The target was large ribosomal subunit protein eL31 from Picrophilus torridus.

Target sequence: MADEENTTEILLSVSLRKARFSSKSRRADTSIKMLKDAVARYTKSDRDRIWVDNKVNELIWSRGRRKVPTRVNIKVIKLEDGTSEIILP

Starting minibinder sequence: MLERLRREYRELAPRARSNTAKAYARMWRRLLDEYARAMRQGASRSTLMRIARAIMRVARALRRNL

Co-folded model of the target and the binder:
Amino acid sequence: MADEENTTEILLSVSLRKARFSSKSRRADTSIKMLKDAVARYTKSDRDRIWVDNKVNELIWSRGRRKVPTRVNIKVIKLEDGTSEIILP
Amino acid sequence: MLERLRREYRELAPRARSNTAKAYARMWRRLLDEYARAMRQGASRSTLMRIARAIMRVARALRRNL
């Protein structure tokens, strides 16, 4: 089973293209929600236990809330207790 | 135990440079806060040891990323 009591690190590429279907004023917020949803699915984590590092927020908000990247590459660090943190690789 | 883990955190966290190392440092900080809260709330010894072991795992991960 768990070979080690260690943290788990996972690299993901997540498409944010569908955030463009939100109003321009909400696209960055929608992108963060989509990112957390994707990570929750991949890691089987509770969405409430997923933390987003400030640098990821800054990347998504870099052109204001209306212009978001269509895809982001992230690393997810998961602890045994189910908490996860999303960071830039 | 808490004081020892806090001391190690204060020593190692400033050395975190990579995004991964900084993430482990943030996780360590959050777990220390959880430990302190659990102590204040009278949590069992087994609960405190669970948190301490989580801190030790994160500490190992941080050291690997320094």
């Amino acid at each position: 089973m768990a070979d080690e009591e260690n943290t788990t690190e996972i690299l993901l590429s997540v498409s944010l293209r569908k955030a463009r279907f939100s109003s321009k004023s909400r696209r960055a917020d929608t992108s963060i929600k989509m990112l957390k949803d994707a990570v929750a699915r991949y890691t089987k984590s509770d969405r409430d236990r997923i933390w987003v590092d400030n640098k990821v927020n800054e990347l998504i908000w870099s052109r204001g809330r209306r212009k978001v990247p269509t895809r982001v590459n992230i690393k997810v660090i998961k602890l045994e207790d189910g908490t996860s943190e999303i960071i830039l690789p | 135990m808490l004081e020892r883990l806090r001391r190690e955190y204060r020593e190692l966290a400033p050395r975190a440079r990579s995004n991964t190392a900084k993430a482990y440092a943030r996780m360590w900080r959050r777990l220390l806060d959880e430990y302190a809260r659990a102590m204040r709330q009278g949590a069992s010894r087994s609960t405190l040891m669970r948190i301490a072991r989580a801190i030790m795992r994160v500490a190992r991960a941080l050291r690997r990323n320094l």

All structures and binding effects described here were computed, and none was measured.

The first mutant was Ala61Met, in helix 3 of the binder, where the alanine only grazed target Thr7. With this edit introduced, predicted binding stayed about the same, and the starting design remained the baseline. The methionine packed against Thr7, but binder Tyr24 lost its hydrogen bond to that same residue. The longer side chain may simply have traded one interaction for another.

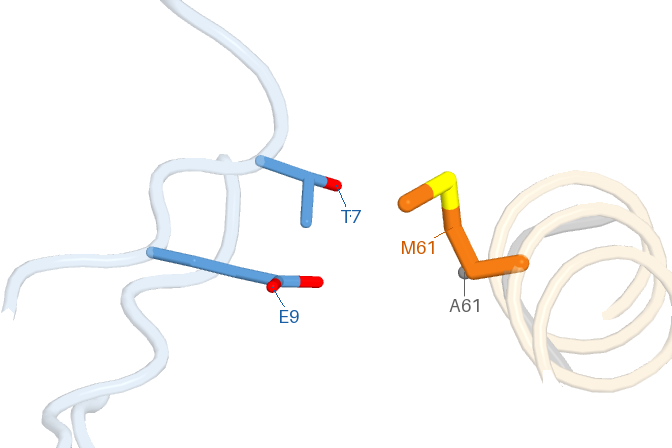
Ala61Met is shown with the old side chain in gray, the new one in orange, and target Thr7 and Glu9 in blue. Dashes in these pictures mark polar contacts in a single prediction; some don't hold up in repeat predictions, and the text doesn't count them.

Arg30Asn changed a helix 2 arginine that formed a salt bridge with Glu85, on a target strand. This mutant was predicted to bind less strongly than the baseline and was set aside. The asparagine found no lasting partner on the target. Shorter and uncharged, it probably could neither reach the glutamate nor replace the attraction between opposite charges.

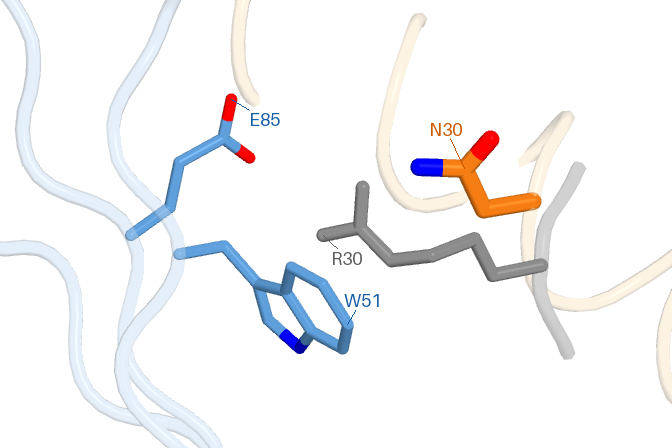
Arg30Asn is shown with target Trp51 and Glu85.

Arg64Gln altered a helix 3 residue that lightly brushed target Asn6 and Thr7. Carrying it, the binder was expected to bind worse than the baseline, so the arginine stayed. The glutamine made no steady contact, and the links from binder Tyr24 to target Thr7 and from binder Arg30 to target Glu85 disappeared. Arg64's own faint contacts hardly explained the result, though its positive charge may have suited this acidic part of the target.

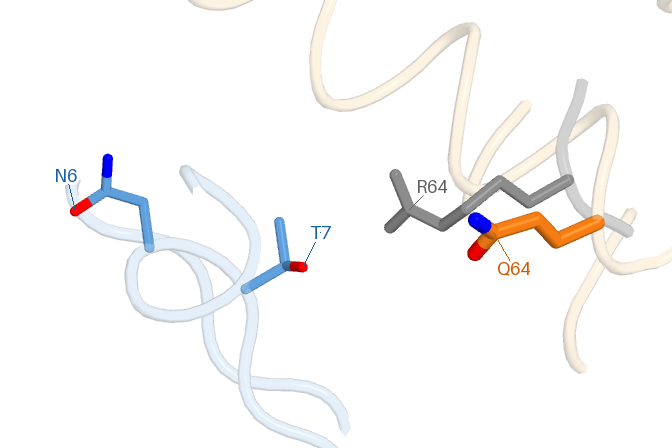
Arg64Gln is shown with target Asn6 and Thr7.

Arg57Asn replaced a helix 3 arginine that lay against target Glu5 and formed a salt bridge with target Glu80. Once it was introduced, predicted binding improved, and this mutant became the baseline. The asparagine hydrogen-bonded to the backbone of Glu5, while binder Met27 gained packing against target Glu85 and binder Val58 against target Leu79. A shorter side chain may have let both helices settle more snugly, outweighing the lost salt bridge.

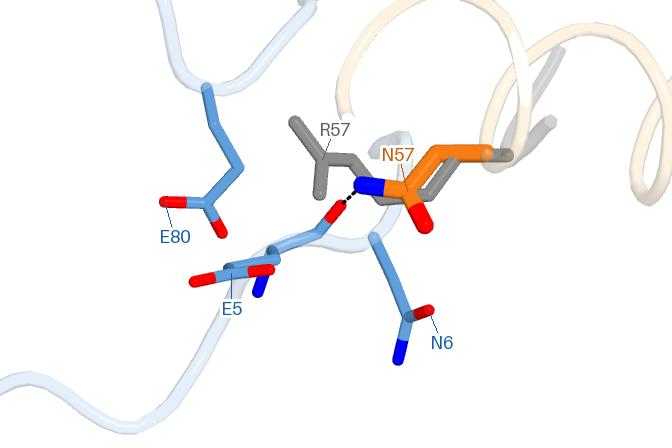
Arg57Asn is shown with target Glu5, Asn6 and Glu80.

Thr20Gln lengthened a helix 2 residue that hydrogen-bonded to Lys75, on a target strand. The mutant's computed binding was weaker than the baseline's, and threonine was retained. Glutamine kept the bond to Lys75 and added packing against target Glu9 and Ile77. However, binder Asn19 lost its hydrogen bond to the backbone of target Pro89, and binder Ala23 and Tyr24 lost their packing against target Ile87 and Glu9, respectively. The larger residue seemed to gain its contacts at its neighbors' expense.

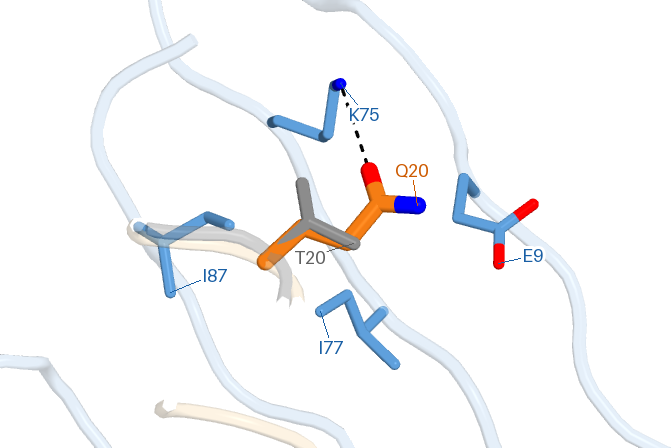
Thr20Gln is shown with target Glu9, Lys75, Ile77 and Ile87.

Ala61Ser added a hydroxyl to the helix 3 alanine that skimmed target Thr7. With serine there, the binder was predicted to bind like the baseline, and the edit was not kept. The serine hydrogen-bonded to target Glu5 and Thr7, while binder Asn19 lost its bond to the backbone of target Pro89. New hydrogen bonds often yield little because they replace bonds to water, which may have been the case here.

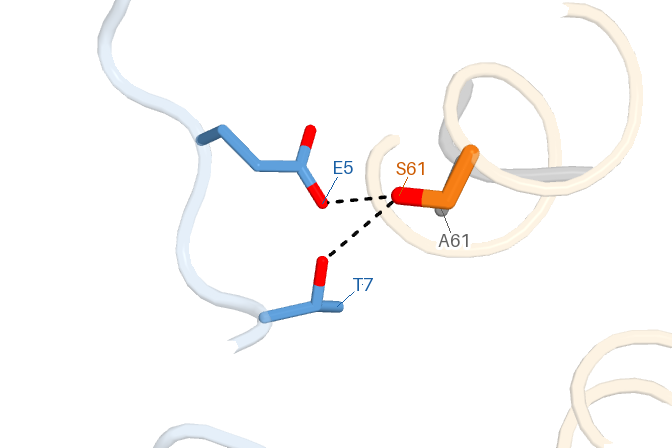
Ala61Ser is shown with target Glu5 and Thr7.

Trp28Met exchanged a helix 2 tryptophan that had no stable contact with the target. When this edit was made, modelled binding stayed about level, leaving the baseline unchanged. Methionine did not engage the target either. Contacts appeared elsewhere, including a salt bridge from binder Arg60 to target Asp3, but position 28 itself seemed to contribute little to the interface.

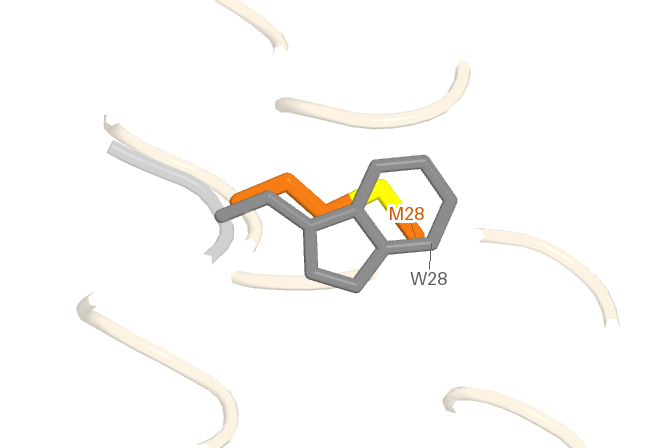
Trp28Met is shown with no target residue close enough to be drawn.

Met27Trp enlarged a helix 2 residue that nestled against Ile77, Leu79, Ser84 and Glu85 on the target's strands. The mutant was predicted to bind slightly less strongly than the baseline and was dropped. Tryptophan packed against target Trp51, Leu79 and Thr83 and hydrogen-bonded to Glu85, but gave up Ile77 and Ser84. Binder Arg30 also lost its hold on target Trp51 and Glu85. The rigid ring probably competed with that arginine for space, whereas flexible methionine fitted beside it.

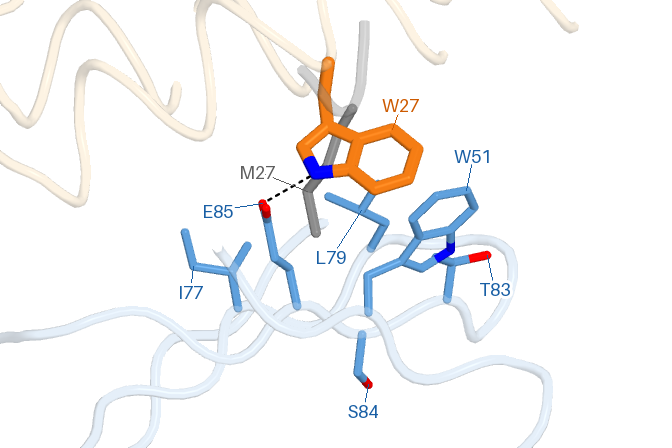
Met27Trp is shown with target Trp51, Ile77, Leu79, Thr83, Ser84 and Glu85.

Ser46Arg placed a positive charge in helix 3, where the serine had no regular partner on the target. Carrying this edit, the binder had about the baseline's predicted affinity, and serine stayed. The arginine found no partner either, probably because even its long side chain lay too far from the target.

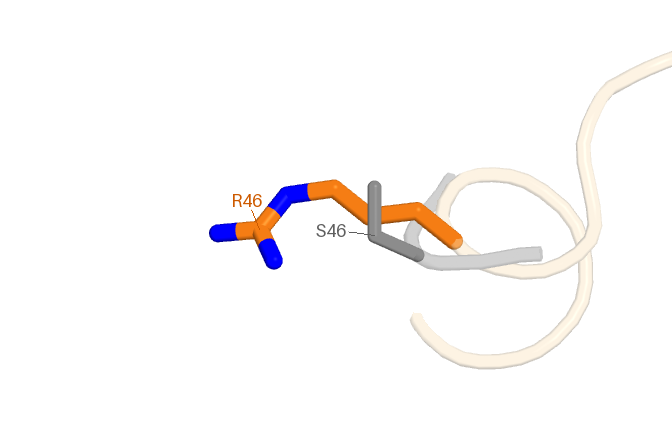
Ser46Arg is shown with no target residue near enough to appear.

Gln41Arg changed a helix 2 glutamine that also lacked any persistent target contact. After the substitution, computed binding was much the same, so the baseline stood. Arg41 remained unengaged, although binder Asn57 and Arg64 gained hydrogen bonds to target Asn6 and Thr7, respectively. Extra positive charge apparently offered little without an acidic partner in reach.

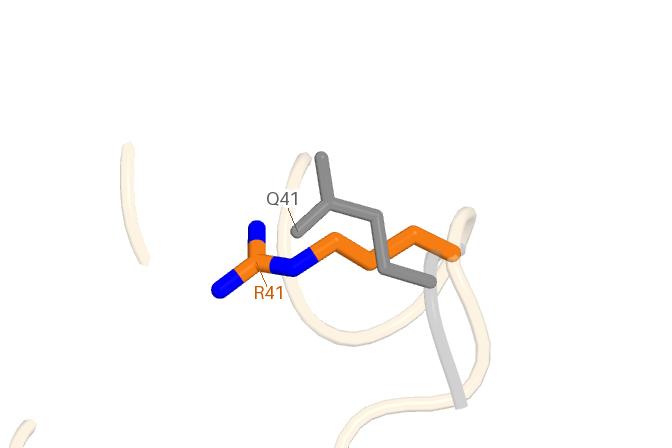
Gln41Arg is shown with no target residue within drawing distance.

Asn65His altered a residue near the end of helix 3 that only just reached target Glu9. This mutant was expected to bind less strongly than the baseline and was not carried forward. Histidine made a hydrogen bond to Glu9, but over in helix 2, binder Arg26 lost its salt bridges to target Asp53 and Glu85. That loss plausibly outweighed the gain, although the contacts did not reveal how the edit caused it.

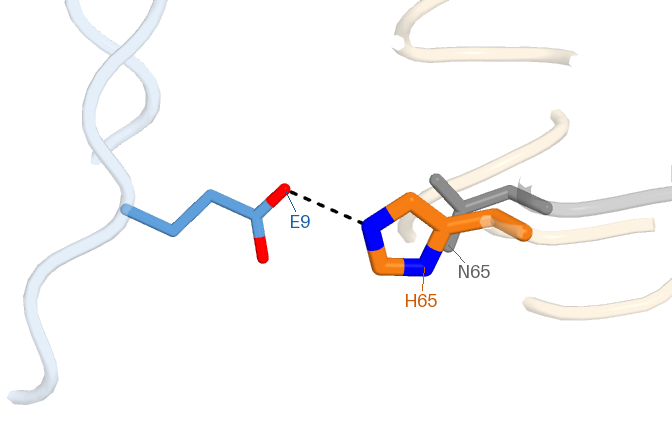
Asn65His is shown with target Glu9.

Thr20Asp put a negative charge in place of the helix 2 threonine that hydrogen-bonded to target Lys75. With aspartate there, the binder was predicted to bind far worse than the baseline, and the edit was discarded. Asp20 formed a salt bridge with Lys75 but also sat close to the negative charge of target Glu9. Binder Asn19 lost its bonds to the backbone of target Leu88 and Pro89, and binder Tyr24 no longer packed against Glu9. Both replacements for Thr20 thus disturbed its neighbors, and charge repulsion may explain why this one cost more.

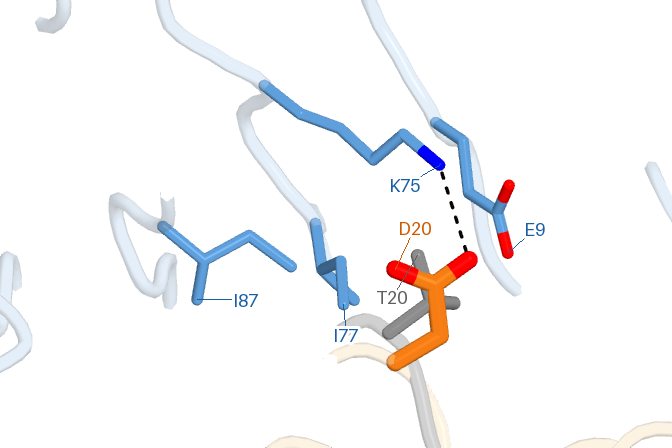
Thr20Asp is shown with target Glu9, Lys75, Ile77 and Ile87.

Ala54Ile enlarged a helix 3 alanine that made no consistent contact with the target. When it was introduced, predicted binding improved, and the edit joined Arg57Asn in the baseline. Isoleucine packed against Asp81 in a target loop, with no contacts gained or lost elsewhere. Its branched side chain probably filled space that alanine had left empty, without crowding its neighbors.

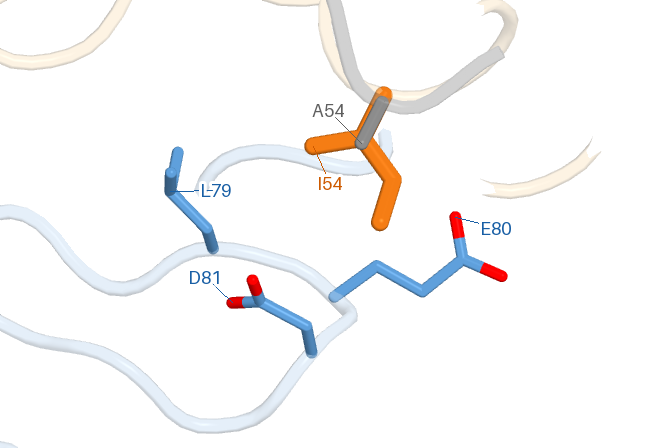
Ala54Ile is shown with target Leu79, Glu80 and Asp81.

Lys22Leu removed a positive charge in helix 2 that lay near the like charge of target Lys55. The mutant was computed to bind about as strongly as the baseline and was not adopted. Leucine made only glancing contact with Lys55, while binder Arg30 switched from target Trp51 and Glu85 to Asp81 and Thr83. The repulsion may have been mild to begin with, since flexible lysines can turn away from each other into water.

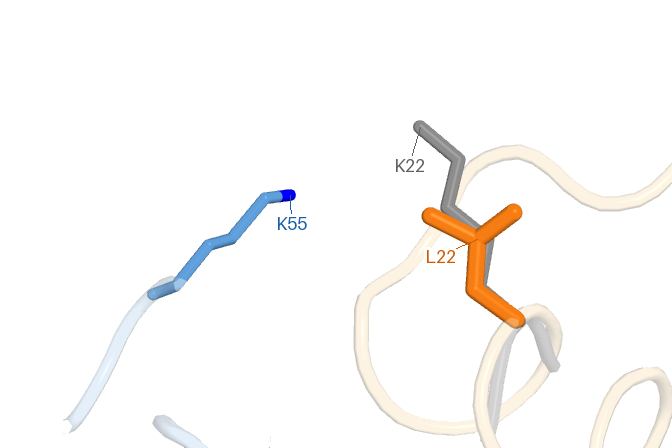
Lys22Leu is shown with target Lys55.

Arg26Tyr replaced the helix 2 arginine that formed salt bridges with target Asp53 and Glu85. Carrying tyrosine, the binder was modelled as binding worse than the baseline, so arginine was kept. The ring rested against Glu85, but the salt bridges were gone, as was the one from binder Arg30 to that glutamate. Neutral packing seemed a poor substitute for a positive charge at this acidic patch.

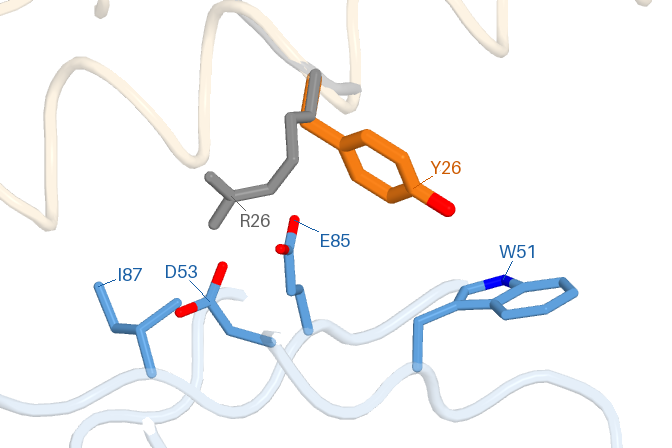
Arg26Tyr is shown with target Trp51, Asp53, Glu85 and Ile87.

Tyr24Gly removed a helix 2 side chain that packed against target Thr7, Glu9 and Ile77 and hydrogen-bonded to Glu9. With this edit, predicted binding weakened greatly, and the baseline was retained. The binder could no longer be placed reliably on the target, so no new contacts could be interpreted. Losing the ring probably removed an anchor, and glycine, with its very flexible backbone, may also have destabilized the helix.

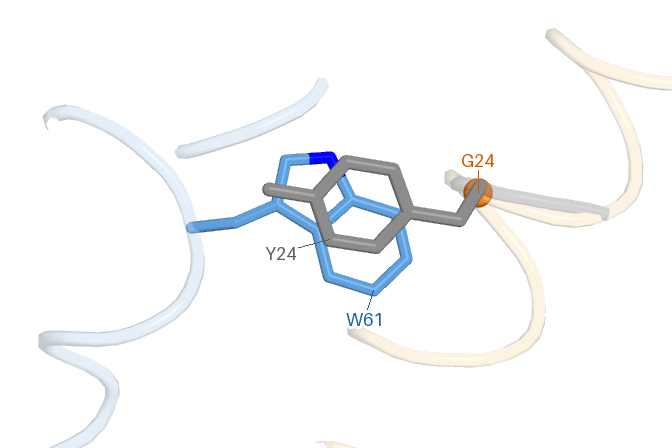
Tyr24Gly is shown with target Trp61, with the old binder laid onto the new pose.

Leu31Lys changed a helix 2 leucine in marginal contact with target Leu79 and Asp81. The mutant was predicted to bind slightly more strongly than the baseline and took its place. Lysine packed against Leu79, formed a salt bridge with Asp81 and hydrogen-bonded to target Thr83. Its hydrocarbon stem and charged tip appeared to suit this mixed surface, although the nearby positive charge of target Arg49 may have limited the gain.

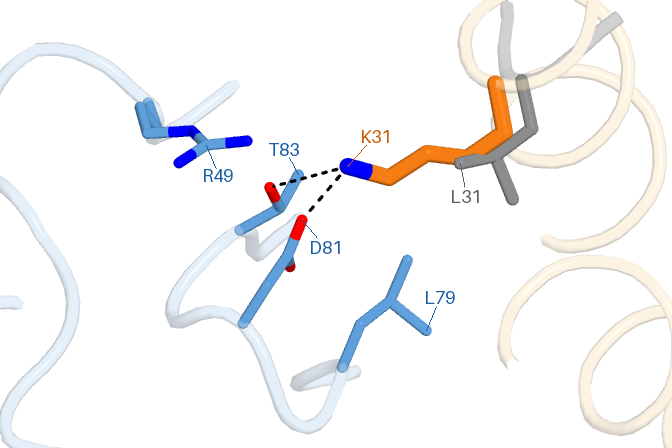
Leu31Lys is shown with target Arg49, Leu79, Asp81 and Thr83.

The best design overall was Leu31Lys+Ala54Ile+Arg57Asn. It was predicted to bind far better than the starting design, and its interface was modelled with confidence.

Final sequence: MLERLRREYRELAPRARSNTAKAYARMWRRKLDEYARAMRQGASRSTLMRIARIIMNVARALRRNL

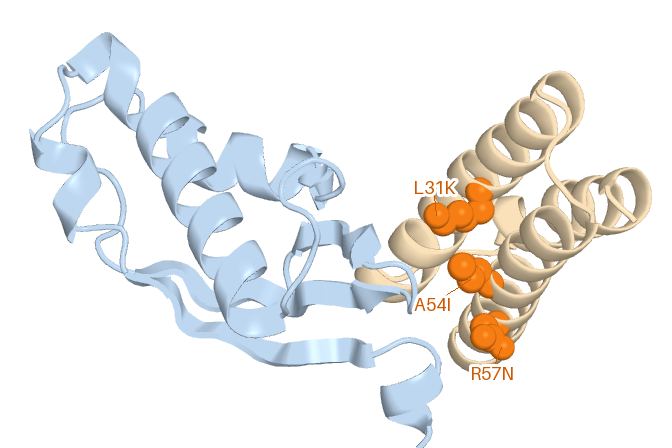
The whole final complex is shown with the target in pale blue, the binder in pale orange and the side chains of Leu31Lys+Ala54Ile+Arg57Asn as orange spheres.

Taken together, the predictions favored a binder whose helix 2 carried most of the interface. They called for an aromatic anchor at binder position 24, against target Thr7, Glu9 and Ile77, and a flexible hydrophobic residue at 27, over target Ile77 and Leu79. Long, positive side chains suited binder positions 26 and 30, facing the acidic patch of target Asp53 and Glu85, and helped slightly at 31, facing target Asp81. At binder position 20, small, neutral threonine was preferred, probably because it reached target Lys75 while leaving the contacts of binder Asn19, Ala23 and Tyr24 intact.

On the binder's helix 3, the predictions favored hydrophobic bulk at 54, beside target Leu79 to Asp81, a shorter polar residue at 57, and keeping Arg64 and Asn65. The edits tried at binder positions 22, 28, 41, 46 and 61 made little difference. The changes to avoid were stripping away the binder's Tyr24 ring, neutralizing its Arg26 or Arg30, placing an acid beside target Glu9, and adding bulk that won a local contact while displacing those already in place.